The target was a thioredoxin domain-containing protein from Bacteria, and the chain shown may be only one domain of it. The binder was a nanobody of 120 residues. Every structure and every binding outcome on this page came from a structure prediction model; nothing here was measured.

Target sequence: MREVTAVACAFLLGACVQSTQPEYTAERLTLEQLRTTPGFAWFDAEFRAYQPDTALVAQIRSAYVPGQHHFYVYVKPTCSCVGTQKLFPHFLRILAEAGVREEDCEIYAMHGTGDKHPHQNRFRIERLPSFYITSGADIRGSILGELPPDKTLEQIIVEALRP

Starting binder sequence: QVQLQESGGGLVQAGGSLRLSCAASGSLWLLDSMGWYRQAPGKQRELVAAISTDGSTKYANSVKGRFTISRDNAANTVYLQMNSLKPEDTAVYYCNVRLDSTFEGDRDYWGQGTQVTVSS

Modelled complex:
Amino acid sequence: MREVTAVACAFLLGACVQSTQPEYTAERLTLEQLRTTPGFAWFDAEFRAYQPDTALVAQIRSAYVPGQHHFYVYVKPTCSCVGTQKLFPHFLRILAEAGVREEDCEIYAMHGTGDKHPHQNRFRIERLPSFYITSGADIRGSILGELPPDKTLEQIIVEALRP
Amino acid sequence: QVQLQESGGGLVQAGGSLRLSCAASGSLWLLDSMGWYRQAPGKQRELVAAISTDGSTKYANSVKGRFTISRDNAANTVYLQMNSLKPEDTAVYYCNVRLDSTFEGDRDYWGQGTQVTVSS
């Protein structure tokens, strides 16, 4: 059933109308789920194939401070968009090669930008995928839906981790 | 980047059993395989058993049918069940974790080793 039909039903009732947007909660994903769930086979393939810039990864390794730096990933896994199917696995491959601890990275599977999640007071998710890089309470970098034309993922991550 | 905690070694009579365990922690995003090697006095370190992330296993010929490797994926822990132990199984056993990293120095991690001694 199309979403247009739900909106039309709201007007016809004229009374206390329930929202047509159900309250969904983002699901936290683990690396194991991404590597083993059949619906994520595209993730593992792209994750394994990506070859990060080794010089920039070396800089990321040098700048990363476990427990201080944290990475937040918001993704709609059912999107067939290139950004989700490329940026998402590439971002995680860079973190893996840099030796980022799994506990310093939180990955949220979203039904849409309106999903409830633990960090709603810090991040307004208006596009998917979205990536946030923090140092303590400070948001040091972000990728919101797509890369800027003049930067790579590695460059954004390096810049975000610099003091 | 990867820390390994081994346990389960010790002294056992020939024909007996031991179970080794090795818990891996740290950055395991690139995990390729886990397993055990052993080194007896005066000998080179040799593969005993390994298990890949796809579940496939590999055993040294000298231990086939007597040793079984298994892995708890959620705990990132690998186990070696050693049955029908023989005096020639006496060695230091080392846990190994192998990563599929582009950096050569990050591809292999080793435990401190645990002594297994099989007496007659």

Residues are numbered sequentially along each chain as shown, not by an antibody numbering scheme.

The site is mostly helical. Leu31, Glu32, Arg35 and Thr36 of the target lie on one stretch of helix, Asp44, Phe47 and Arg48 on another, Thr54 to Arg61 on a third, and Arg93 to Glu97 on a fourth. Loop residues Tyr50 to Pro52 and Gly99 to Arg101 fill the gaps. The surface therefore mixes greasy patches (Leu31, Phe47, Val57, Leu95, Ala96) with many charges, chiefly arginines, plus the acidic Asp44 and Glu97.

In the starting model, CDR1 and CDR3 made the main contacts. In CDR1, binder Trp29 lay against target Leu31, Leu92, Ala96, Glu102 and Cys105, and its neighbor Leu30 against Phe47, Arg93, Ala96 and Glu97. In CDR3, Ser101 and Thr102 hydrogen-bonded to Glu97, Phe103 sat on Thr54, Val57 and Arg61, and Asp106 formed a salt bridge with Arg61.

## Candidate 1: L30K + T102N + D106Y

Given L30K + T102N + D106Y, the variant was expected to fall far short of the parent, here the starting design, in binding the target. The parent was kept. Leu30 had filled a spot beside target Phe47 and Ala96, Thr102 had bonded to Glu97, and Asp106 had paired with Arg61. The model gave no reliable placement for the new side chains. One likely problem was the charge that Lys30 brought to a largely greasy contact, but the three mutations were not separated.

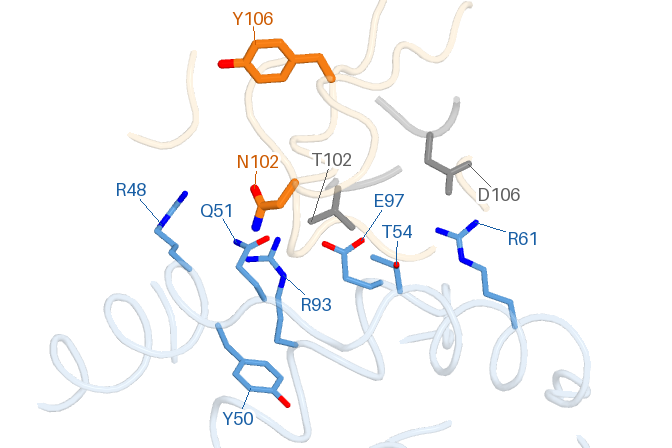
Close-up of T102N and D106Y laid onto the earlier design's pose, with the old side chains gray, the new ones orange and target residues including Arg61, Arg93 and Glu97 blue. Each close-up shows one of several predicted models, with close polar atoms joined by dashes; the text follows the consensus of the predictions, so the two can differ.

## Candidate 2: S101Y + F103E

S101Y + F103E left the binder's hold on the target looser than the parent's, according to the prediction. The starting design remained the parent. Ser101 had been a small residue hydrogen-bonded to target Glu97, and Phe103 had rested on Thr54, Val57 and Arg61. The variant's own contacts could not be read with confidence. Glu103 could in principle have paired with Arg61, but it probably gave up the greasy contact with Val57.

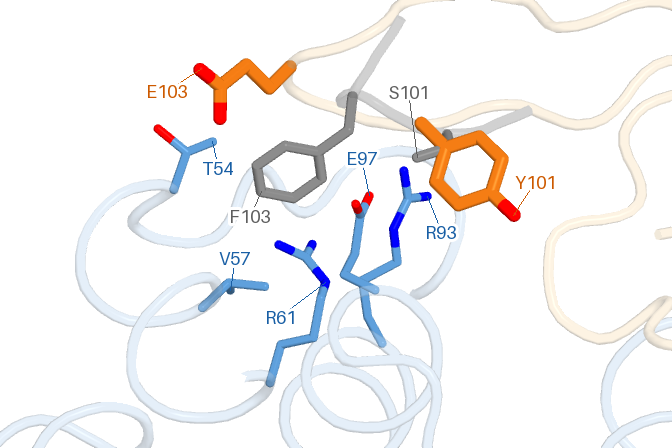
Close-up of F103E and S101Y, with target residues Thr54, Val57, Arg61, Arg93 and Glu97.

## Candidate 3: L30V + S101L

Bottom line on L30V + S101L: much poorer predicted binding, and no change of parent. Leu30 had touched target Phe47, Arg93, Ala96 and Glu97, while Ser101 had bonded to Glu97. No dependable pose came back. Leucine cannot make the side-chain hydrogen bond that serine made, which may have counted against S101L; the shorter Val30 came along with it, so the blame cannot be divided.

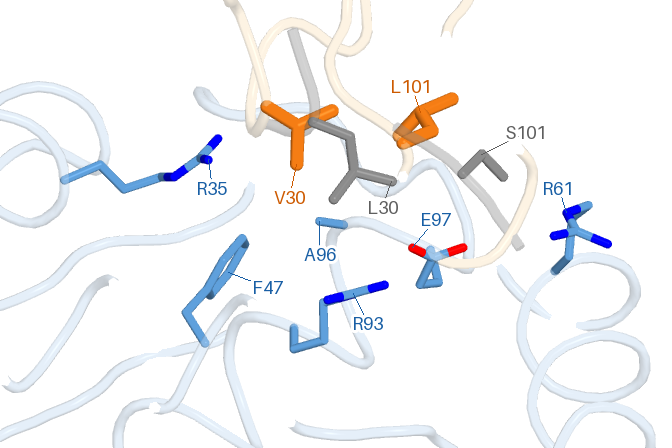
Close-up of L30V and S101L, with target residues including Phe47, Arg93, Ala96 and Glu97.

## Candidate 4: L31D + S101Y

Given L31D + S101Y, the variant was expected to bind the target far less well than the parent, which stayed in place. Leu31 of the binder had hydrogen-bonded to target Arg35 through its backbone, and Ser101 had bonded to Glu97. The new interface was not modeled confidently. Tyrosine is much larger than serine, so crowding near Glu97 is a plausible cause. The contacts say little about Leu31, since its recorded bond did not involve the side chain.

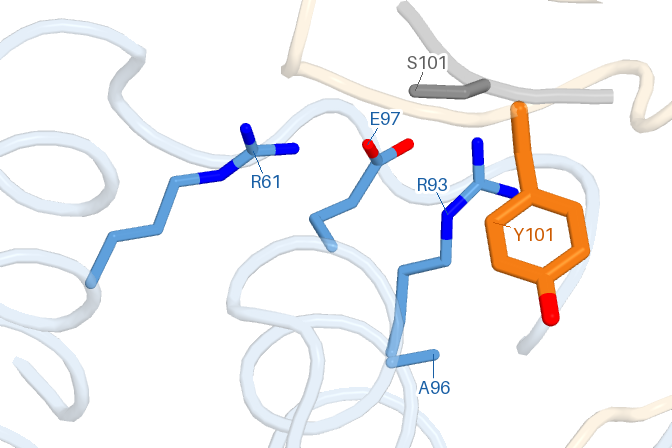
Close-up of S101Y laid onto the earlier design's pose, with target residues Arg61, Arg93, Ala96 and Glu97.

## Candidate 5: L30V + L31I + D106N

L30V + L31I + D106N left the binder's predicted hold on the target much looser than the parent's, and the starting design was carried on. Two of the mutations swapped one greasy side chain for another; the third removed the charge that Asp106 had used to pair with target Arg61. Again the pose was too uncertain to show what replaced the old contacts. Val30 is smaller than leucine and may have filled the space by Phe47 and Ala96 less well.

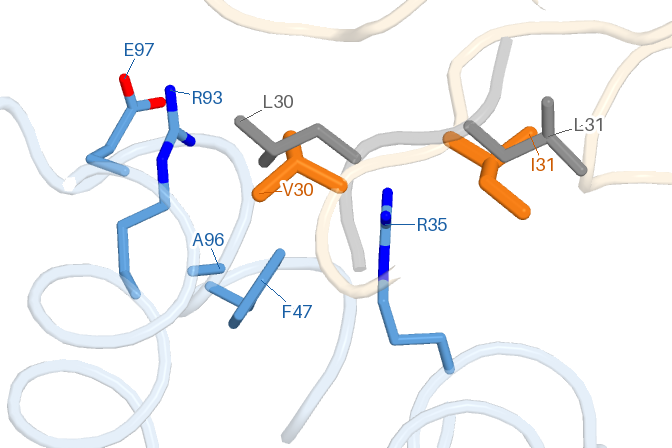
Close-up of L30V and L31I, with target residues Arg35, Phe47, Arg93, Ala96 and Glu97.

## Candidate 6: S27N + T102K + R107Q

Bottom line on S27N + T102K + R107Q: improved predicted binding, and this candidate became the new parent. Asn27 kept the side-chain hydrogen bond to the backbone of target Val100 that Ser27 had made, though it lost the contact with Gly99. Lys102 reached Gln51, Pro52, Arg93 and Glu97, and its backbone still bonded to Glu97. Position 107 had no steady target contact before or after.

Elsewhere, Thr53 gained a hydrogen bond to Asp44, while the salt bridge from Asp106 to Arg61 disappeared. The longer Lys102, with a charge opposite to that of Glu97, may have helped despite sitting close to the like-charged Arg93. The three mutations were not tested apart.

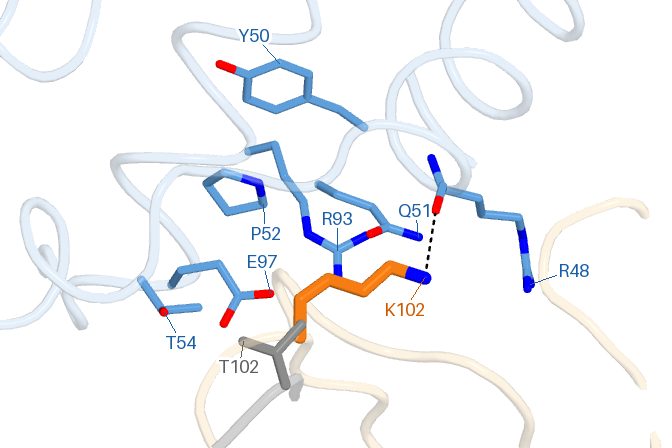
Close-up of T102K, with target residues including Gln51, Pro52, Arg93 and Glu97.

## Candidate 7: L30I + S52K + F103Y

Given L30I + S52K + F103Y, the variant was expected to fall short of the parent in binding the target, so candidate 6 stayed the parent. Ile30 kept only the contact with target Ala96, losing Phe47, Arg93 and Glu97. Ser52 had only grazed Arg48, and Lys52 found no steady partner. Tyr103 held everything Phe103 had held: Thr54, Val57, Ala58 and Arg61, plus a backbone hydrogen bond to Glu97. The differently branched Ile30 therefore looks the likeliest weak point, though this remains an inference.

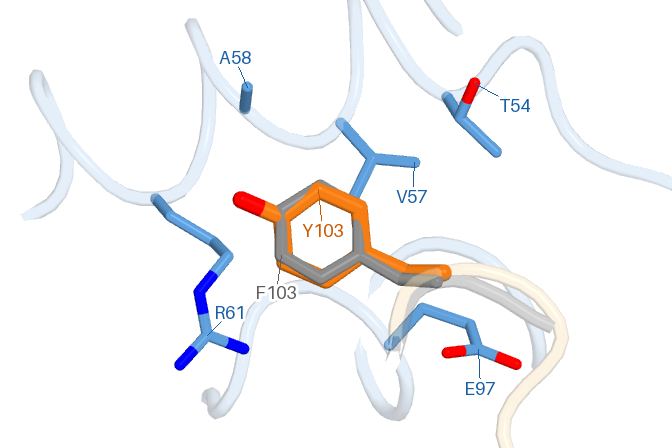
Close-up of F103Y, with target residues Thr54, Val57, Ala58, Arg61 and Glu97.

## Candidate 8: L30Y + D100E + S101T

L30Y + D100E + S101T left the binder with a much looser predicted hold on the target than the parent had. The parent did not change. Besides the familiar contacts of Leu30 and Ser101, this candidate altered Asp100, whose backbone had hydrogen-bonded to target Arg93. The replacements could not be placed reliably. D100E and S101T kept the charge or the hydroxyl, so the bulkier, more polar Tyr30 is a reasonable suspect, but not a proven one.

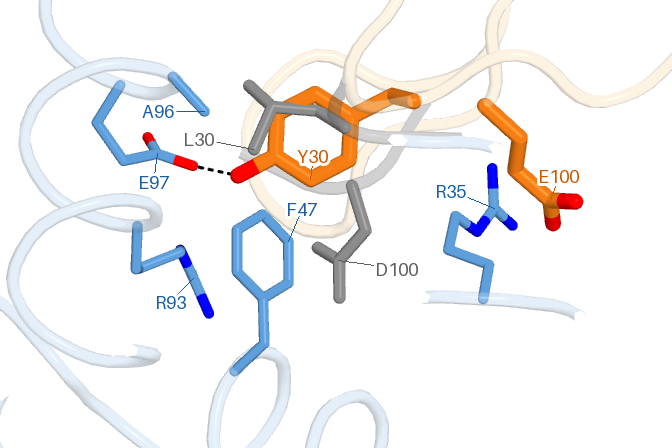
Close-up of L30Y and D100E, with target residues Arg35, Phe47, Arg93, Ala96 and Glu97.

## Candidate 9: L28E + L30D

Bottom line on L28E + L30D: far poorer predicted binding, with candidate 6 still the parent. Leu28 had made only slight contact with target Arg35, whereas Leu30 was well buried against the target. The pose was not trustworthy enough to show new contacts. Asp30 would have put a negative charge near Glu97 and in place of the greasy side chain beside Phe47, a probable reason for the drop.

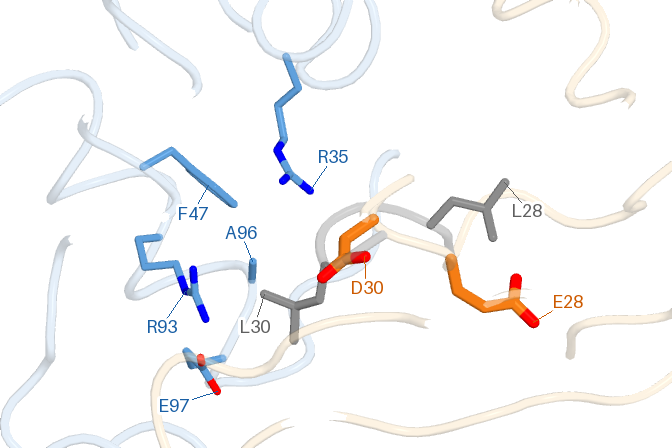
Close-up of L30D and L28E laid onto the earlier design's pose, with target residues Arg35, Phe47, Arg93, Ala96 and Glu97.

## Candidate 10: T53E + K102Y + E104W

Given T53E + K102Y + E104W, the variant was expected to be far inferior to the parent in binding the target, and it was not carried forward. In the parent, Thr53 hydrogen-bonded to target Asp44 and Arg48, Lys102 spanned Gln51 to Glu97, and Glu104 formed a salt bridge with Arg61. None of the new contacts could be assigned. Trp104 has no charge with which to keep that salt bridge, which may have contributed.

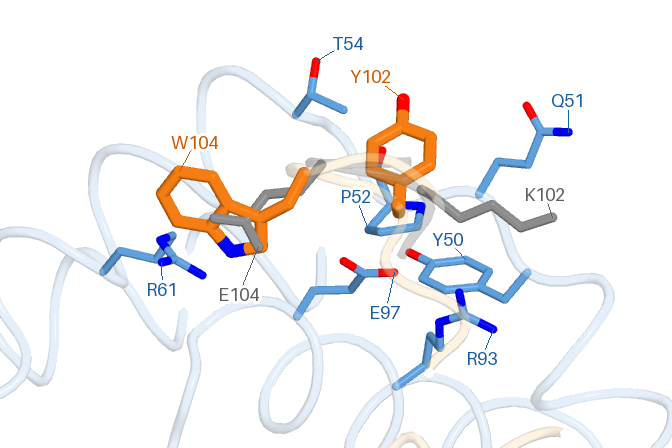
Close-up of K102Y and E104W laid onto the earlier design's pose, with target residues including Gln51, Arg61, Arg93 and Glu97.

## Candidate 11: L28P + L30F + K102S

L28P + L30F + K102S left the predicted hold of the binder on the target much looser than before, and the parent stayed as it was. Leu28 was peripheral, but Leu30 and Lys102 both made broad contact. The model was unsure of the altered interface. Ser102 is too short to reach everything Lys102 had touched, a likely loss, though Pro28 and Phe30 may have mattered as much.

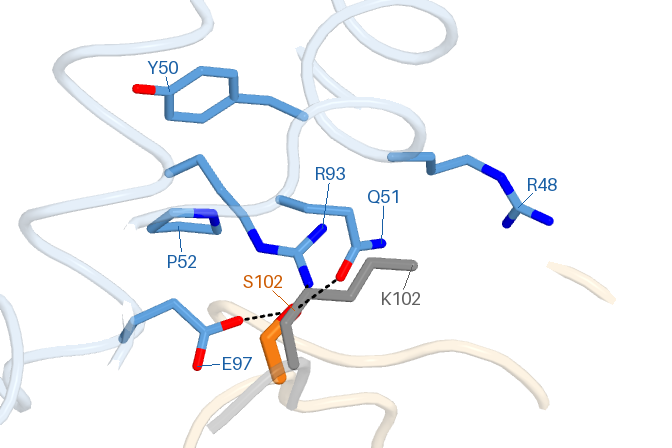
Close-up of K102S, with target residues including Gln51, Pro52, Arg93 and Glu97.

## Candidate 12: L31Y + S101Q

Bottom line on L31Y + S101Q: much poorer predicted binding, and the parent was retained. The mutations fell on the residue whose backbone bonded to target Arg35 and on the serine bonded to Glu97. No clear pose emerged. Glutamine can also hydrogen-bond, so lost polarity does not account for the result; both new side chains were larger, and size may have been the trouble.

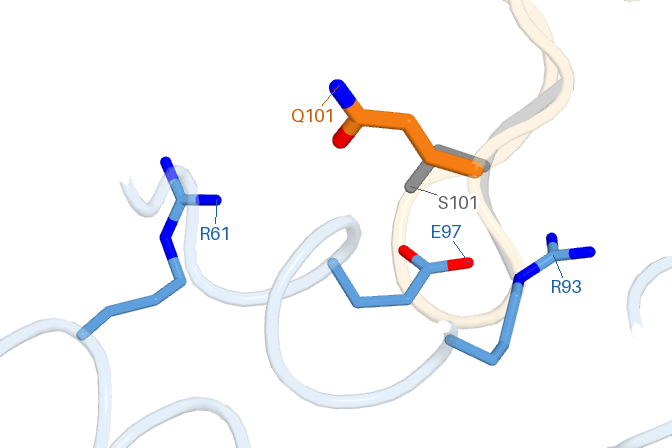
Close-up of S101Q laid onto the earlier design's pose, with target residues Arg61, Arg93 and Glu97.

## Candidate 13: T53I + F103Y

Given T53I + F103Y, the variant was expected to surpass the parent in binding the target, and it became the new parent. Ile53 gave up Thr53's hydrogen bonds to target Asp44 and Arg48 and lay instead against Arg35 and Thr36. Tyr103 kept the full set of contacts made by Phe103. The greasy contact from Ile53 may have outweighed the lost hydrogen bonds, but the pair was tested together and the share of each is unknown.

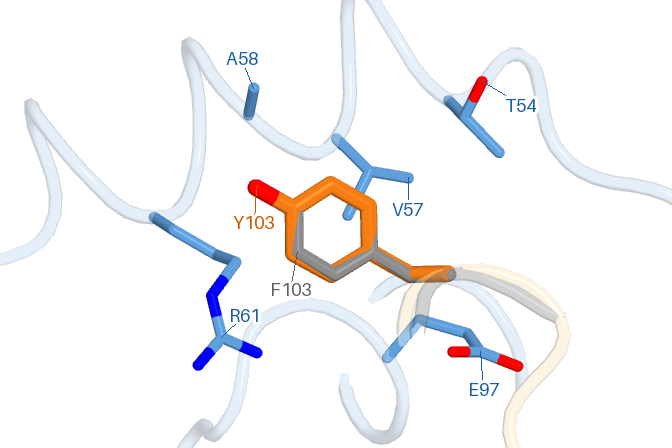
Close-up of F103Y, with target residues Thr54, Val57, Ala58, Arg61 and Glu97.

## Candidate 14: N27S + Y103F

N27S + Y103F left the binder's predicted hold on the target much looser than the parent's, so candidate 13 remained the parent. Ser27 only grazed target Gly99 and Val100, without the hydrogen bond that Asn27 had made. Phe103 kept every listed contact of Tyr103, while Lys102 lost its contacts with Pro52 and Glu97. The shorter Ser27 may explain part of the drop; the contacts do not fully account for its size.

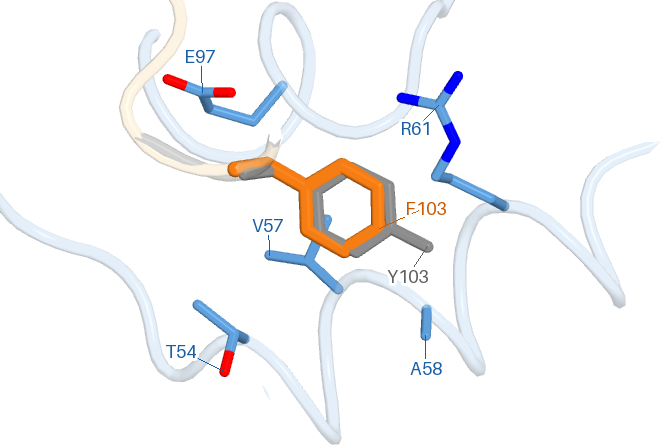
Close-up of Y103F, with target residues Thr54, Val57, Ala58, Arg61 and Glu97.

## Candidate 15: L30W + L31W

Bottom line on L30W + L31W: far poorer predicted binding, with no change of parent. Leu30 had fitted among target Phe47, Arg93, Ala96 and Glu97, next to Leu31 with its backbone bond to Arg35. The pose of the double variant was not reliable. Two tryptophans in a row probably needed more room than the site offered.

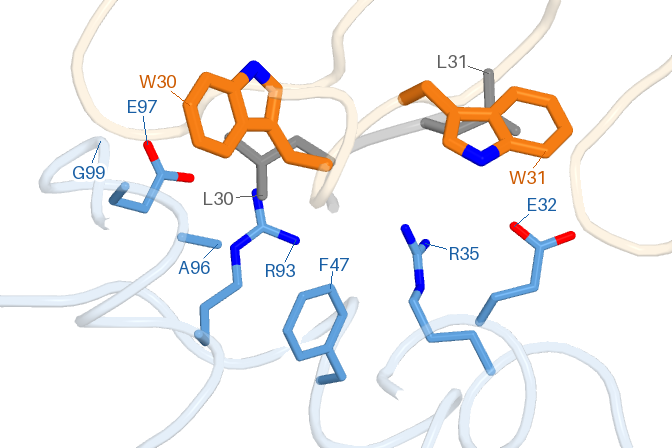
Close-up of L30W and L31W, with target residues including Arg35, Phe47, Arg93, Ala96 and Glu97.

## Candidate 16: L30R + K102Y + Y103S

Given L30R + K102Y + Y103S, the variant was expected to fall far short of the parent in binding the target, and the parent stood. All three positions had made broad contact. The model could not settle on a pose. Ser103 lacks the aromatic ring that had covered target Thr54, Val57 and Ala58, one likely loss among several.

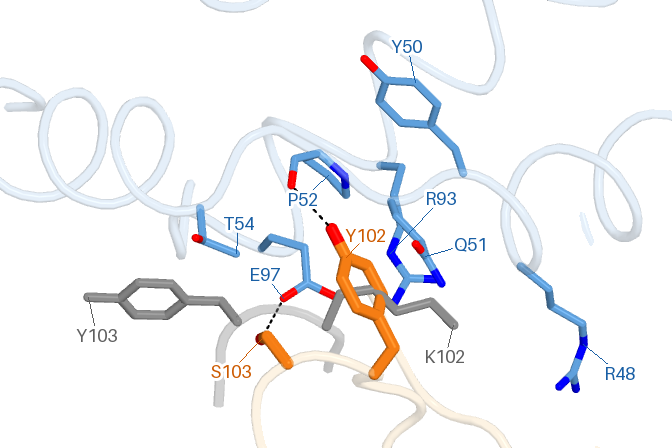
Close-up of K102Y and Y103S, with target residues including Gln51, Pro52, Thr54, Arg93 and Glu97.

## Final design

Candidate 13 was the overall best. It carried S27N + T53I + T102K + F103Y + R107Q and was predicted to bind far better than the starting design, with moderate confidence in the modeled interface.

Final binder sequence: QVQLQESGGGLVQAGGSLRLSCAASGNLWLLDSMGWYRQAPGKQRELVAAISIDGSTKYANSVKGRFTISRDNAANTVYLQMNSLKPEDTAVYYCNVRLDSKYEGDQDYWGQGTQVTVSS

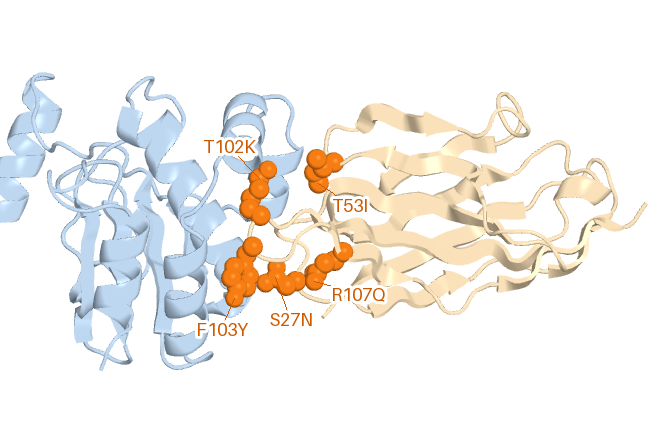
The whole final complex, with the target pale blue, the binder pale orange and the side chains that differ from the start shown as orange spheres.

## What this target wants from a binder

The predictions favor a greasy CDR1 anchor. Trp29 was never mutated and stayed against target Leu31 and Ala96. Beside it, leucine at 30 suited the spot formed by Phe47, Arg93, Ala96 and Glu97. Charged, aromatic and other branched greasy replacements all came with poorer predictions, though always alongside other mutations. Leu31 is also best left alone, although the contacts do not show what its side chain contributes.

In CDR3, a small serine at 101, bonded to Glu97, was favored over every larger residue tried. Lysine at 102 gave broad reach across Gln51, Pro52, Arg93 and Glu97. Position 103 wants an aromatic ring over Thr54, Val57 and Ala58; tyrosine and phenylalanine made the same contacts, and tyrosine is in the best design. An acidic residue at 104 can pair with Arg61, while the pairing from Asp106 proved dispensable in the models.

At the edges, asparagine at 27 can bond to the backbone of Val100, and isoleucine at 53 can rest on Arg35 and Thr36. What the predictions advise against is charge or extra bulk at 30, bulk at 101, and loss of the ring at 103. As most mutations were tested in groups, these are leanings rather than settled rules.